# Shaping a minibinder's interface with THEP1

The target is the nucleoside-triphosphatase THEP1 from Pyrobaculum aerophilum.

Target sequence: MTWRERAELRIGISGMPGVGKTTLVLKIAELARSRVKVCGFVTVEVREGGTRIGFDVVDLANGRRMALARVGRGEPSVGKYVVNLEACNVISEALRRECDLKIIDEIGAMEFKCKNFGEDLQTALHTSPRVIATVHRNYIDIAKKLGLEIIWLTRENWGLVFRQLLIQLGLTQ

Starting binder sequence: MTNEEAEELVLAQVKELKDRKSKRRFRELFERAVKGKISFDEALLKFDEIEKENGILGGFDDDDFKEIVQGKFGRDPNRFAAILSLMEAVEKQ

Structure prediction before any mutation:
């Protein structure tokens, strides 16, 4: 059975903050890159002098990076962060790209400030046979309606979930 | 975050809740969370319930909320007492 003949995979990884959702999907993406085309996007925090000032979005296929959110006043906002709607183009392009494994980090409040995000998520499910998303706990119902199977990640099951996903993706040696 | 940002975020959330009952539940839950009567994770899940009932999705950034509960108000009894009074005043508007 070749990689492209494996069954479709539609997984949403959710859990409490700080449980390691982003770390898990980034480790999977890193292992997969040498074997298959990986695309999608991740969000990374940005700091100045040890203080978090916001987040950038990074397109995993081409490394394009743009400010997604920064501390400030304005709209649209999530908490103390103003969302940069120009970043929505980076997210949309990443979601529409065809690839073998698509990583989405995160299905959450900042990304949903992009008016096309819901539509782009549906497109993402058709541009890759395998999708792994991180899902903020408040967006689990939305993720389920999109067709994602939710795994609730904990510190206790992190290693088992990681190993199980590697097996399902054919990334074990 | 600054002390002023933390206060603004908490009061803005209270104002966004649609009725007095919800605002009171939020304040009482916030008080229990800051005092350590419930775990932070349990508090987050209970705040999620209040927000969902009020049609609010993603009202707080989780890391900001952790800093608010455990840092800004959890370490400063005078600021904690002050914010509870302000929340109660907003609740009665």
């Amino acid at each position: 059975m070749t990689w492209r003949e494996r069954a479709e995979l539609r997984i949403g990884i959710s859990g409490m903050p700080g449980v390691g959702k982003t770390t898990l999907v980034l480790k999977i993406a890193e292992l997969a890159r040498s074997r298959v085309k990986v695309c999608g996007f991740v969000t990374v925090e940005v700091r100045e002098g040890g203080t978090r000032i916001g987040f950038d979005v990074v397109d995993l296929a081409n490394g394009r990076r743009m400010a997604l959110a920064r501390v400030g006043r304005g709209e649209p906002s999530v908490g103390k962060y103003v969302v940069n709607l120009e970043a929505c183009n980076v997210i949309s392009e990443a979601l529409r790209r065809e690839c073998d494994l698509k990583i989405i980090d995160e299905i959450g409040a900042m990304e949903f400030k992009c008016k096309n995000f819901g539509e782009d998520l549906q497109t993402a499910l058709h541009t890759s046979p395998r999708v792994i998303a991180t899902v903020h706990r408040n967006y689990i119902d939305i993720a389920k309606k999109l067709g994602l199977e939710i795994i609730w990640l904990t510190r206790e099951n992190w290693g088992l979930v990681f190993r199980q996903l590697l097996i399902q993706l054919g990334l074990t040696q | 975050m600054t002390n002023e940002e933390a206060e603004e975020l908490v009061l803005a959330q209270v104002k966004e809740l649609k009725d007095r009952k919800s605002k009171r539940r939020f304040r009482e839950l916030f008080e229990r969370a800051v005092k350590g009567k419930i775990s932070f994770d349990e508090a987050l899940l209970k705040f999620d319930e209040i927000e969902k009932e009020n049609g609010i999705l993603g009202g707080f950034d989780d890391d900001d909320f952790k800093e608010i509960v455990q840092g800004k108000f959890g370490r400063d009894p005078n600021r904690f007492a002050a914010i509870l009074s302000l929340m109660e005043a907003v609740e009665k508007q």

All structures here are predicted, and every gain or loss in binding is a computer model's judgment of them rather than a measurement.

## Acidic side chains and their neighbors

Asp62, in binder helix 4, rests against target Pro17, hydrogen-bonds to target His136 and forms a salt bridge with target Arg137. What does p.Asp62Thr do?

Prediction: The variant comes out behind the starting design, and the model cannot place it reliably. Threonine keeps a hydrogen-bonding group but has no charge, so losing the pairing with Arg137 is a likely cause.

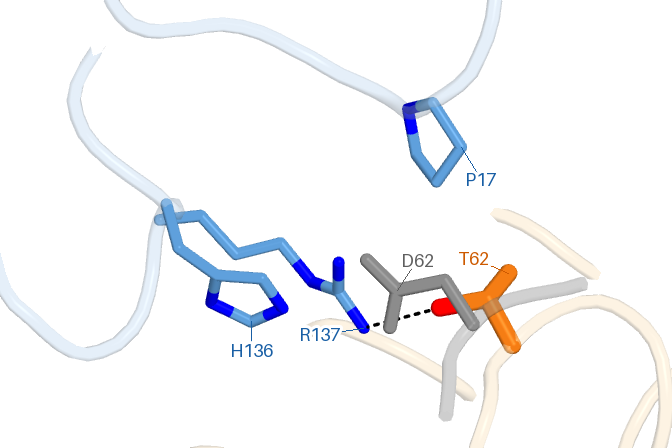
The p.Asp62Thr change near target Pro17, His136 and Arg137, with the old side chain gray, the new one orange and target residues blue. Here and below, any dashes link polar atoms that lie close in one sampled model; a bond that most other predictions lack is treated as absent in the text.

Glu8, in binder helix 1, forms a salt bridge with target Arg73. Does shortening it with p.Glu8Asp matter?

Prediction: The calculation is essentially indifferent, and the starting design stays. Asp8 makes no lasting contact with the target, which suggests that this salt bridge contributes little.

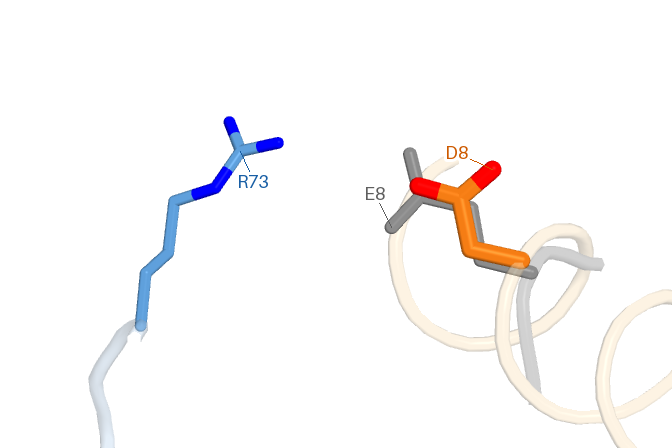
The p.Glu8Asp change beside target Arg73.

Asp41, in binder helix 3, lies against target Met16. In the following binder loop, Gly58 grazes target Val78, Ala109, Asn138 and Tyr139, while Asp61 grazes target Arg52, Tyr81 and Met110. How do p.Asp41Phe, p.Gly58Phe and p.Asp61Trp fare together?

Prediction: They are strongly disfavored by the calculation, and no dependable binding arrangement emerges. Three aromatic rings may crowd the interface, and two negative charges disappear, but no single change can be blamed.

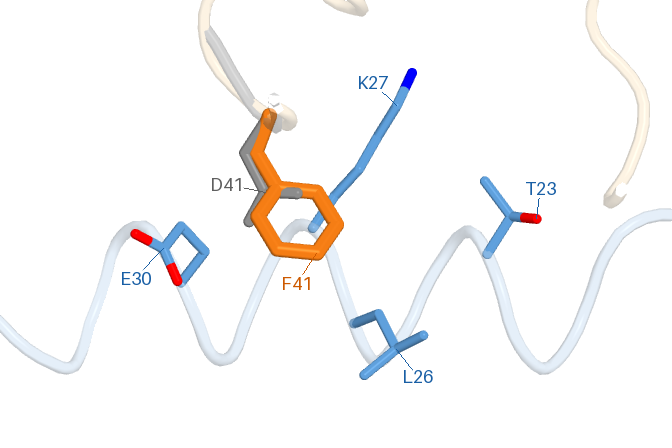
The p.Asp41Phe change, with the old binder overlaid on the new pose and target Thr23, Leu26, Lys27 and Glu30 drawn.

The next variant combines p.Asp41Glu, beside target Met16, with p.Leu57Ile and p.Asp64Glu. The binder's loop residue Leu57 lies against target Asn138 and Tyr139, and its helix 4 residue Asp64 forms a salt bridge with target Lys80. What do these conservative changes do?

Prediction: The set is computed to be unfavorable, with the binder's placement uncertain. Charge and hydrophobic character are preserved, so side-chain length or branching probably matters at one or more of these sites.

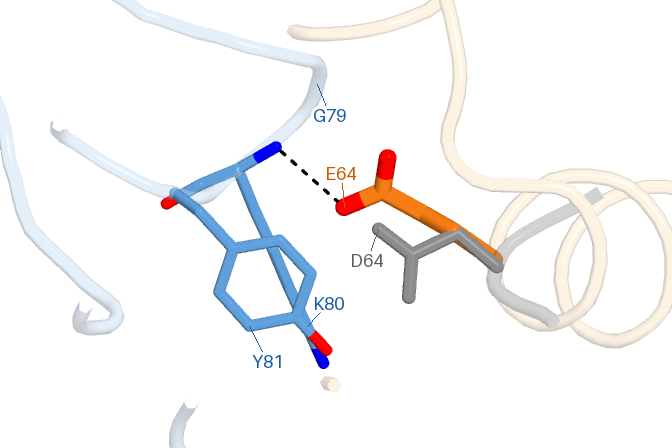
The p.Asp64Glu change near target Gly79, Lys80 and Tyr81.

## The scaffold behind the interface

Ala33, in binder helix 2, has no stable contact with the target. What follows from p.Ala33Val?

Prediction: This variant comes out slightly ahead in the prediction and becomes the best design so far. Val33 makes no stable target contact either. It might fill space within the binder better, but the interface contacts do not explain the gain.

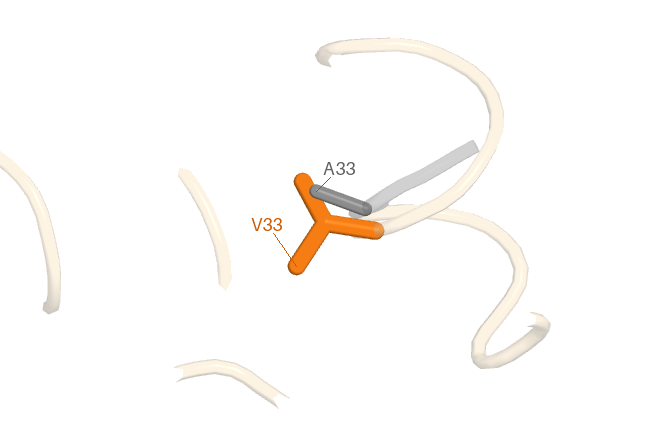
The p.Ala33Val change, with no target residue close enough to draw.

Ile83, in binder helix 5, also lacks a target partner. How does p.Ile83Leu compare with the best design so far?

Prediction: The two come out about level, and the change is not kept. Leu83 stays off the interface. Elsewhere, binder Asp64 trades a hydrogen bond to the backbone of target Lys80 for a salt bridge with target Arg52, and binder Glu67 loses its bridge to Lys80. These shifts may offset one another.

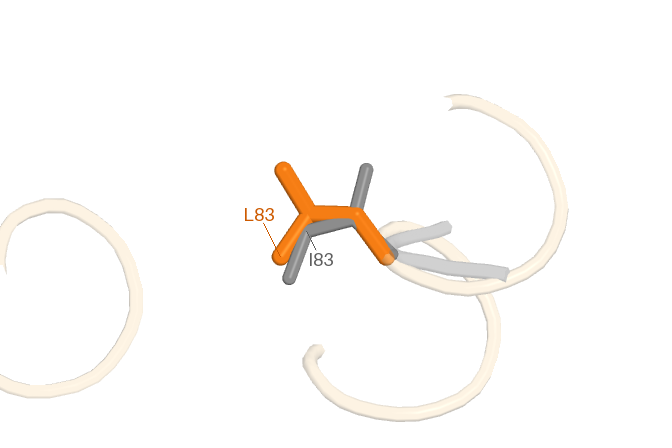
The p.Ile83Leu change, with no target residue in drawing range.

Binder Asn3 in helix 1, Asp76 in a loop and Arg79 in helix 5 make no persistent target contacts. What is the effect of p.Asn3Phe, p.Asp76Asn and p.Arg79Ala?

Prediction: The combination is computed to be roughly neutral and is set aside. None of the new side chains engages the target. Binder Asp64 and Glu67 shift as in the previous variant, and binder Leu9 meets target Lys80, apparently without net benefit.

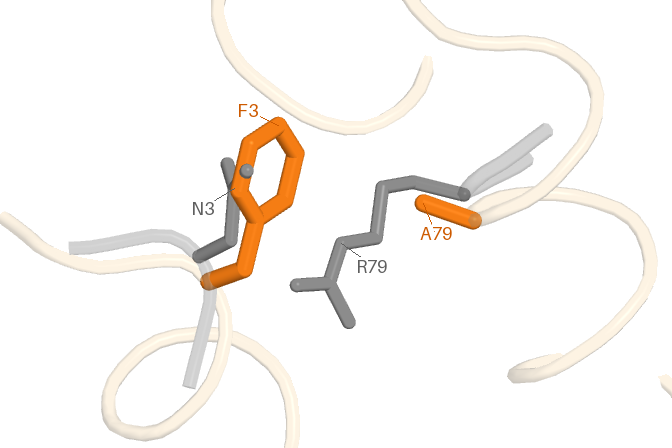
The p.Asn3Phe and p.Arg79Ala changes, with no target residue near enough to show.

## Helix 3 and the surrounding contacts

Leu44, in binder helix 3, nestles against target Met16, Pro17 and Arg137. What happens when p.Leu44Gln joins p.Asp41Trp, beside target Met16, and p.Leu57Val, beside target Asn138 and Tyr139?

Prediction: The variant is disfavored by the calculation, and the binder shifts on the target. Trp41 touches target Met16 and Trp152, but Gln44 no longer reaches Pro17 and Val57 only brushes the surface. Binder Asp61 gains contacts with target Lys80 and Tyr81, and binder Asp63 with target Arg47. Meanwhile, binder Leu9, Leu45 and Lys52 lose their respective links to target Gly79, Met16 and Asp141. The new contacts plausibly fail to repay the lost leucine packing.

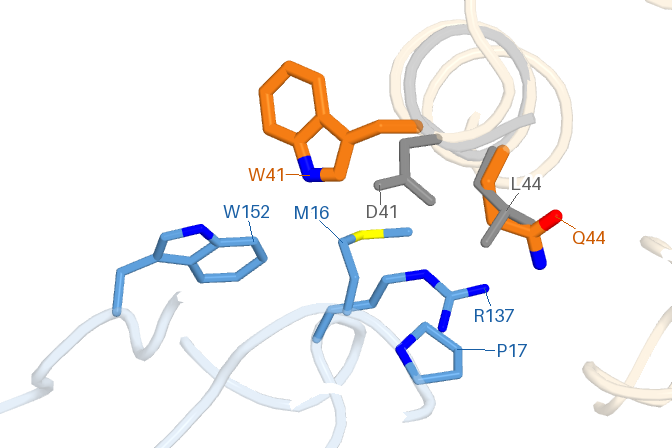
The p.Leu44Gln and p.Asp41Trp changes with target Met16, Pro17, Arg137 and Trp152.

In binder helix 3, Lys46 has no regular target partner and Glu51 only skims target Asn138. How do p.Lys46Glu and p.Glu51Tyr perform alongside the off-interface change p.Ile83Leu?

Prediction: They are slightly favored, and all three join Val33 in the best design so far. None holds a target contact, and binder Leu57 loses its packing against Asn138, so the contacts leave the gain unexplained. Leu83 alone is neutral, which hints at a role for the helix 3 changes.

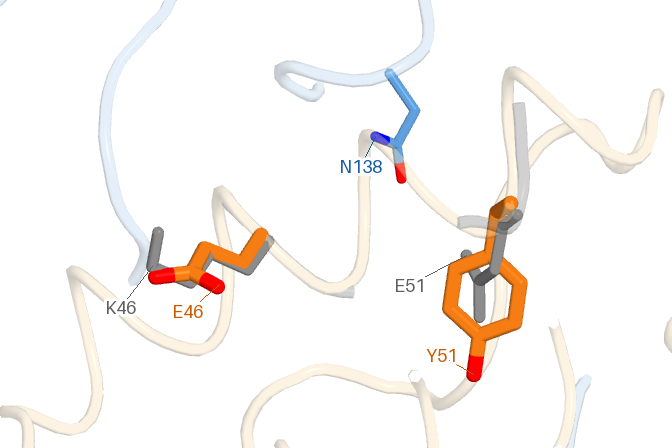
The p.Glu51Tyr and p.Lys46Glu changes with target Asn138.

Binder Glu8 now only grazes target Arg73, while binder Asp41 still meets target Met16 and binder Asp62 engages target Pro17, His136 and Arg137. What comes of p.Glu8Asp, p.Asp41Leu and p.Asp62Ile?

Prediction: The variant falls far behind in the prediction and has no trustworthy docked position. Like threonine, isoleucine cannot supply a negative charge to Arg137. That is a plausible cause, although Leu41 may share the blame.

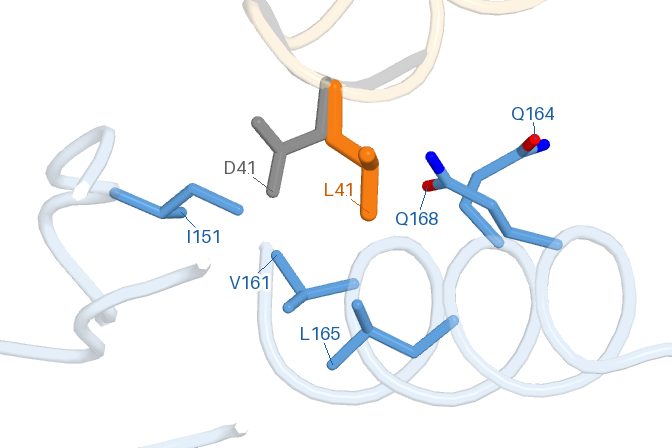
The p.Asp41Leu change, with the old binder overlaid on the new pose and target Ile151, Val161, Gln164, Leu165 and Gln168 drawn.

Asp48, in binder helix 3, also forms a salt bridge with target Arg137. What results from p.Asp48Glu together with p.Asp41Ile, at target Met16, and p.Leu57Met, at target Tyr139?

Prediction: This set is computed to be highly unfavorable, and the model settles on no clear placement. Longer side chains at positions 48 and 57 may fit poorly, or branched Ile41 may disturb packing. The effects cannot be separated.

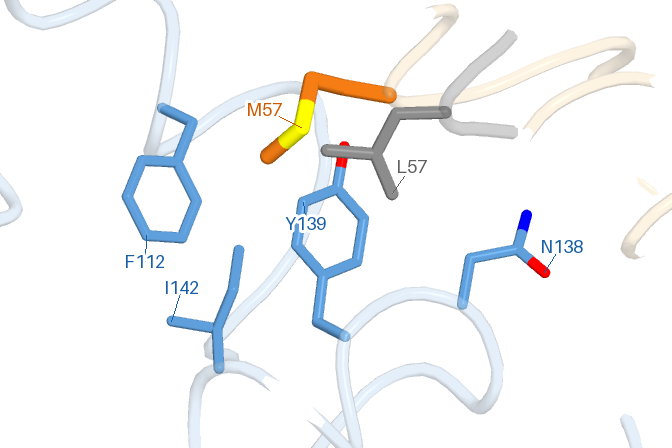
The p.Leu57Met change among target Phe112, Asn138, Tyr139 and Ile142.

Leu45, in binder helix 3, presses against target Met16. What does p.Leu45Glu do on its own?

Prediction: The calculation strongly disfavors it and finds no convincing bound arrangement. Methionine offers a nonpolar surface that suits leucine. Glutamate there would probably have to shed water without gaining a charged partner.

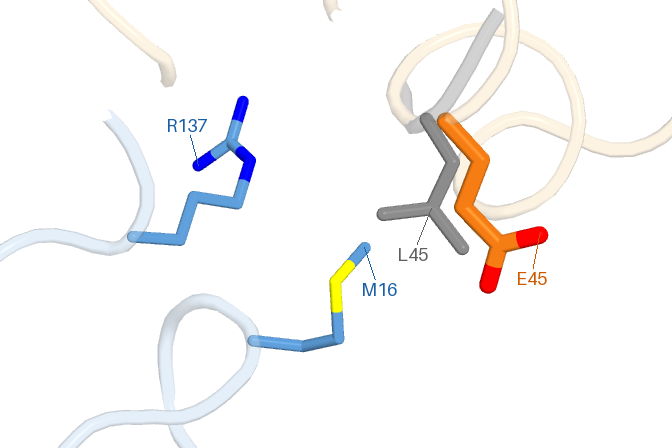
The p.Leu45Glu change near target Met16 and Arg137.

## Helix 1 and the rim

Leu9, in binder helix 1, lightly touches target Gly79, whereas binder Glu46 and Tyr51 have no steady partners. How does p.Leu9Ala fare with the reversals p.Glu46Lys and p.Tyr51Glu?

Prediction: The variant comes out behind. None of the three new residues holds on to the target. Binder Leu57 regains target Asn138, but binder Lys52 loses its salt bridge with target Asp141 and binder Asp64 its packing against target Lys80. Both trimming the leucine and undoing the earlier changes could contribute.

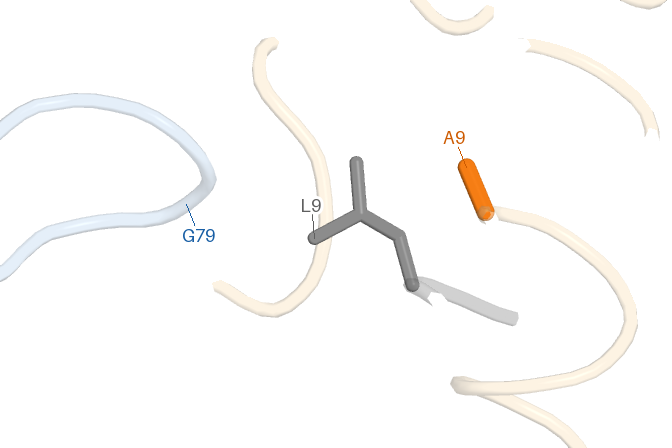
The p.Leu9Ala change beside target Gly79.

With binder Glu8 only brushing target Arg73 in the best design so far, what does p.Glu8Asp do alone?

Prediction: The computed result is again about even, so Glu8 stays. Asp8 has no stable partner. Binder Leu57 picks up target Ile142, and binder Asp64 meets target Gly79 while losing its salt bridge with target Lys80. The length of the acid at position 8 seems unimportant.

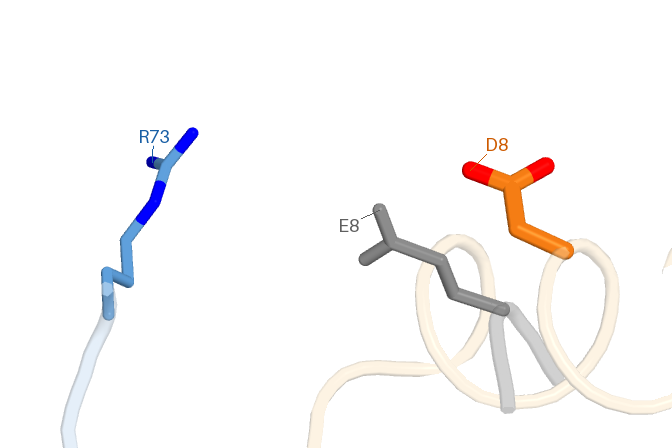
The p.Glu8Asp change and target Arg73.

## The loop, helix 4 and the supporting scaffold

Binder Asp48 pairs with target Arg137, and binder Gly58 skims target Asn138. Asp63, in binder helix 4, lies against target Arg52 and forms a salt bridge with it. What do p.Asp48Ser, p.Gly58Pro and p.Asp63Tyr do together?

Prediction: They come out slightly ahead, and all are carried forward. Ser48 hydrogen-bonds to Arg137 and Asn138, Pro58 rests against Asn138, and Tyr63 touches Arg52 without the salt bridge. Binder Leu45 and Leu57 gain packing with target Trp152 and Asn138, respectively, and the backbones of binder Gly59 and target Gly79 form a hydrogen bond. A stiffer loop and a closer fit may outweigh the lost salt bridges, though no one change can take the credit.

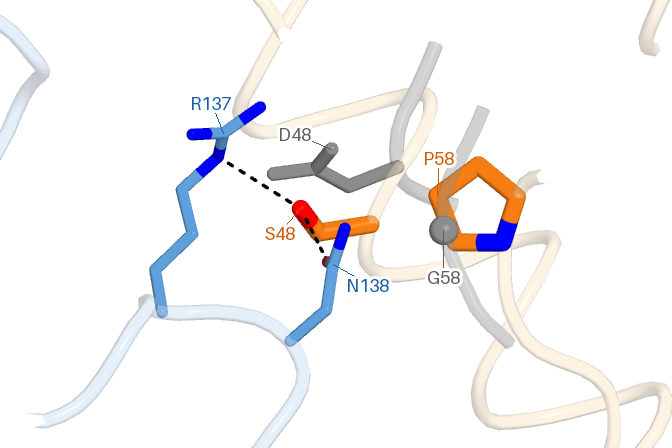
The p.Asp48Ser and p.Gly58Pro changes with target Arg137 and Asn138.

Binder Tyr63 now leans on target Arg52, while binder Lys23 in helix 2 and Lys37 in a loop lack target partners. What is the effect of p.Lys23Arg, p.Lys37Glu and p.Tyr63Asp?

Prediction: The variant is favored by the calculation and becomes the best design so far. Asp63 forms salt bridges with target Arg52 and Lys80, and both touches and hydrogen-bonds to target Tyr81. Binder Asp64 moves its packing from Lys80 to target Gly79. An acid between two positive side chains is the likeliest explanation, but Arg23 and Glu37, which stay off the interface, could help indirectly.

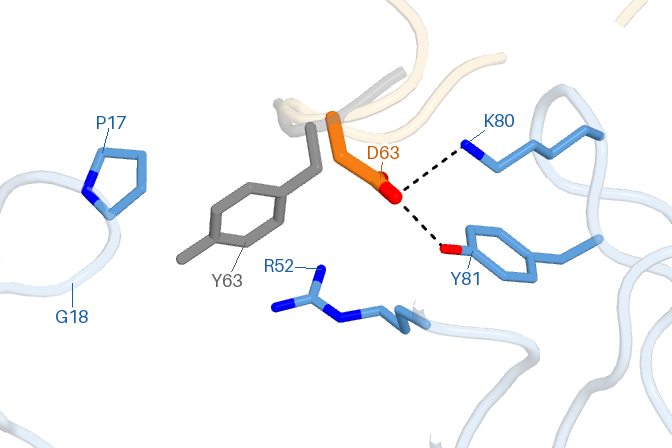
The p.Tyr63Asp change among target Pro17, Gly18, Arg52, Lys80 and Tyr81.

Lys15 in binder helix 1 and the binder's loop residues Ser39 and Asp76 make no sustained target contact. What about p.Lys15Arg, p.Ser39Pro and p.Asp76Asn?

Prediction: The calculation shows little difference, and the changes are not kept. The new residues remain unengaged. Binder Glu5 loses a salt bridge with target Arg73, again suggesting that pairing with this arginine matters little.

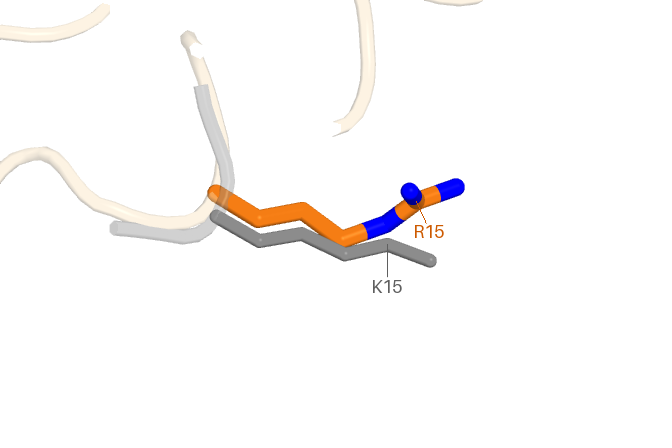
The p.Lys15Arg change, with no target residue close enough to appear.

## The interface as a whole

The overall best design carries p.Lys23Arg, p.Ala33Val, p.Lys37Glu, p.Lys46Glu, p.Asp48Ser, p.Glu51Tyr, p.Gly58Pro and p.Ile83Leu. It comes out far ahead of the start in the prediction, with moderate confidence in its modelled interface.

Final binder sequence: MTNEEAEELVLAQVKELKDRKSRRRFRELFERVVKGEISFDEALLEFSEIYKENGILPGFDDDDFKEIVQGKFGRDPNRFAALLSLMEAVEKQ

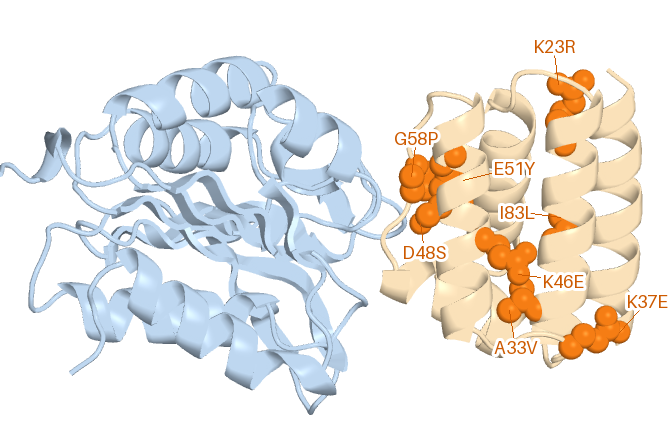
The final complex, with the target pale blue, the binder pale orange and side chains that differ from the start shown as orange spheres.

The predictions favor a nonpolar patch on helix 3, where binder Leu44 and Leu45 together cover target Met16, Pro17 and Trp152. They also favor acids on helix 4: Asp62 for target His136 and Arg137, Asp63 for target Arg52, Lys80 and Tyr81, and Asp64 and Glu67 for target Lys80. Between these regions, the favored design sets small, polar Ser48 and nonpolar Leu57 and Pro58 against the target loop from Arg137 to Tyr139, though the evidence for them comes from combined changes.

The clearest things to avoid, according to the predictions, are a negative charge at binder position 45 and loss of the acid at position 62. Every variant that replaces binder Asp41, Leu44 or Leu57 is also disfavored, always alongside other changes, so keeping them is the cautious choice. Salt bridges to target Arg73 appear dispensable, and variants that alter only the scaffold bring at most slight predicted gains.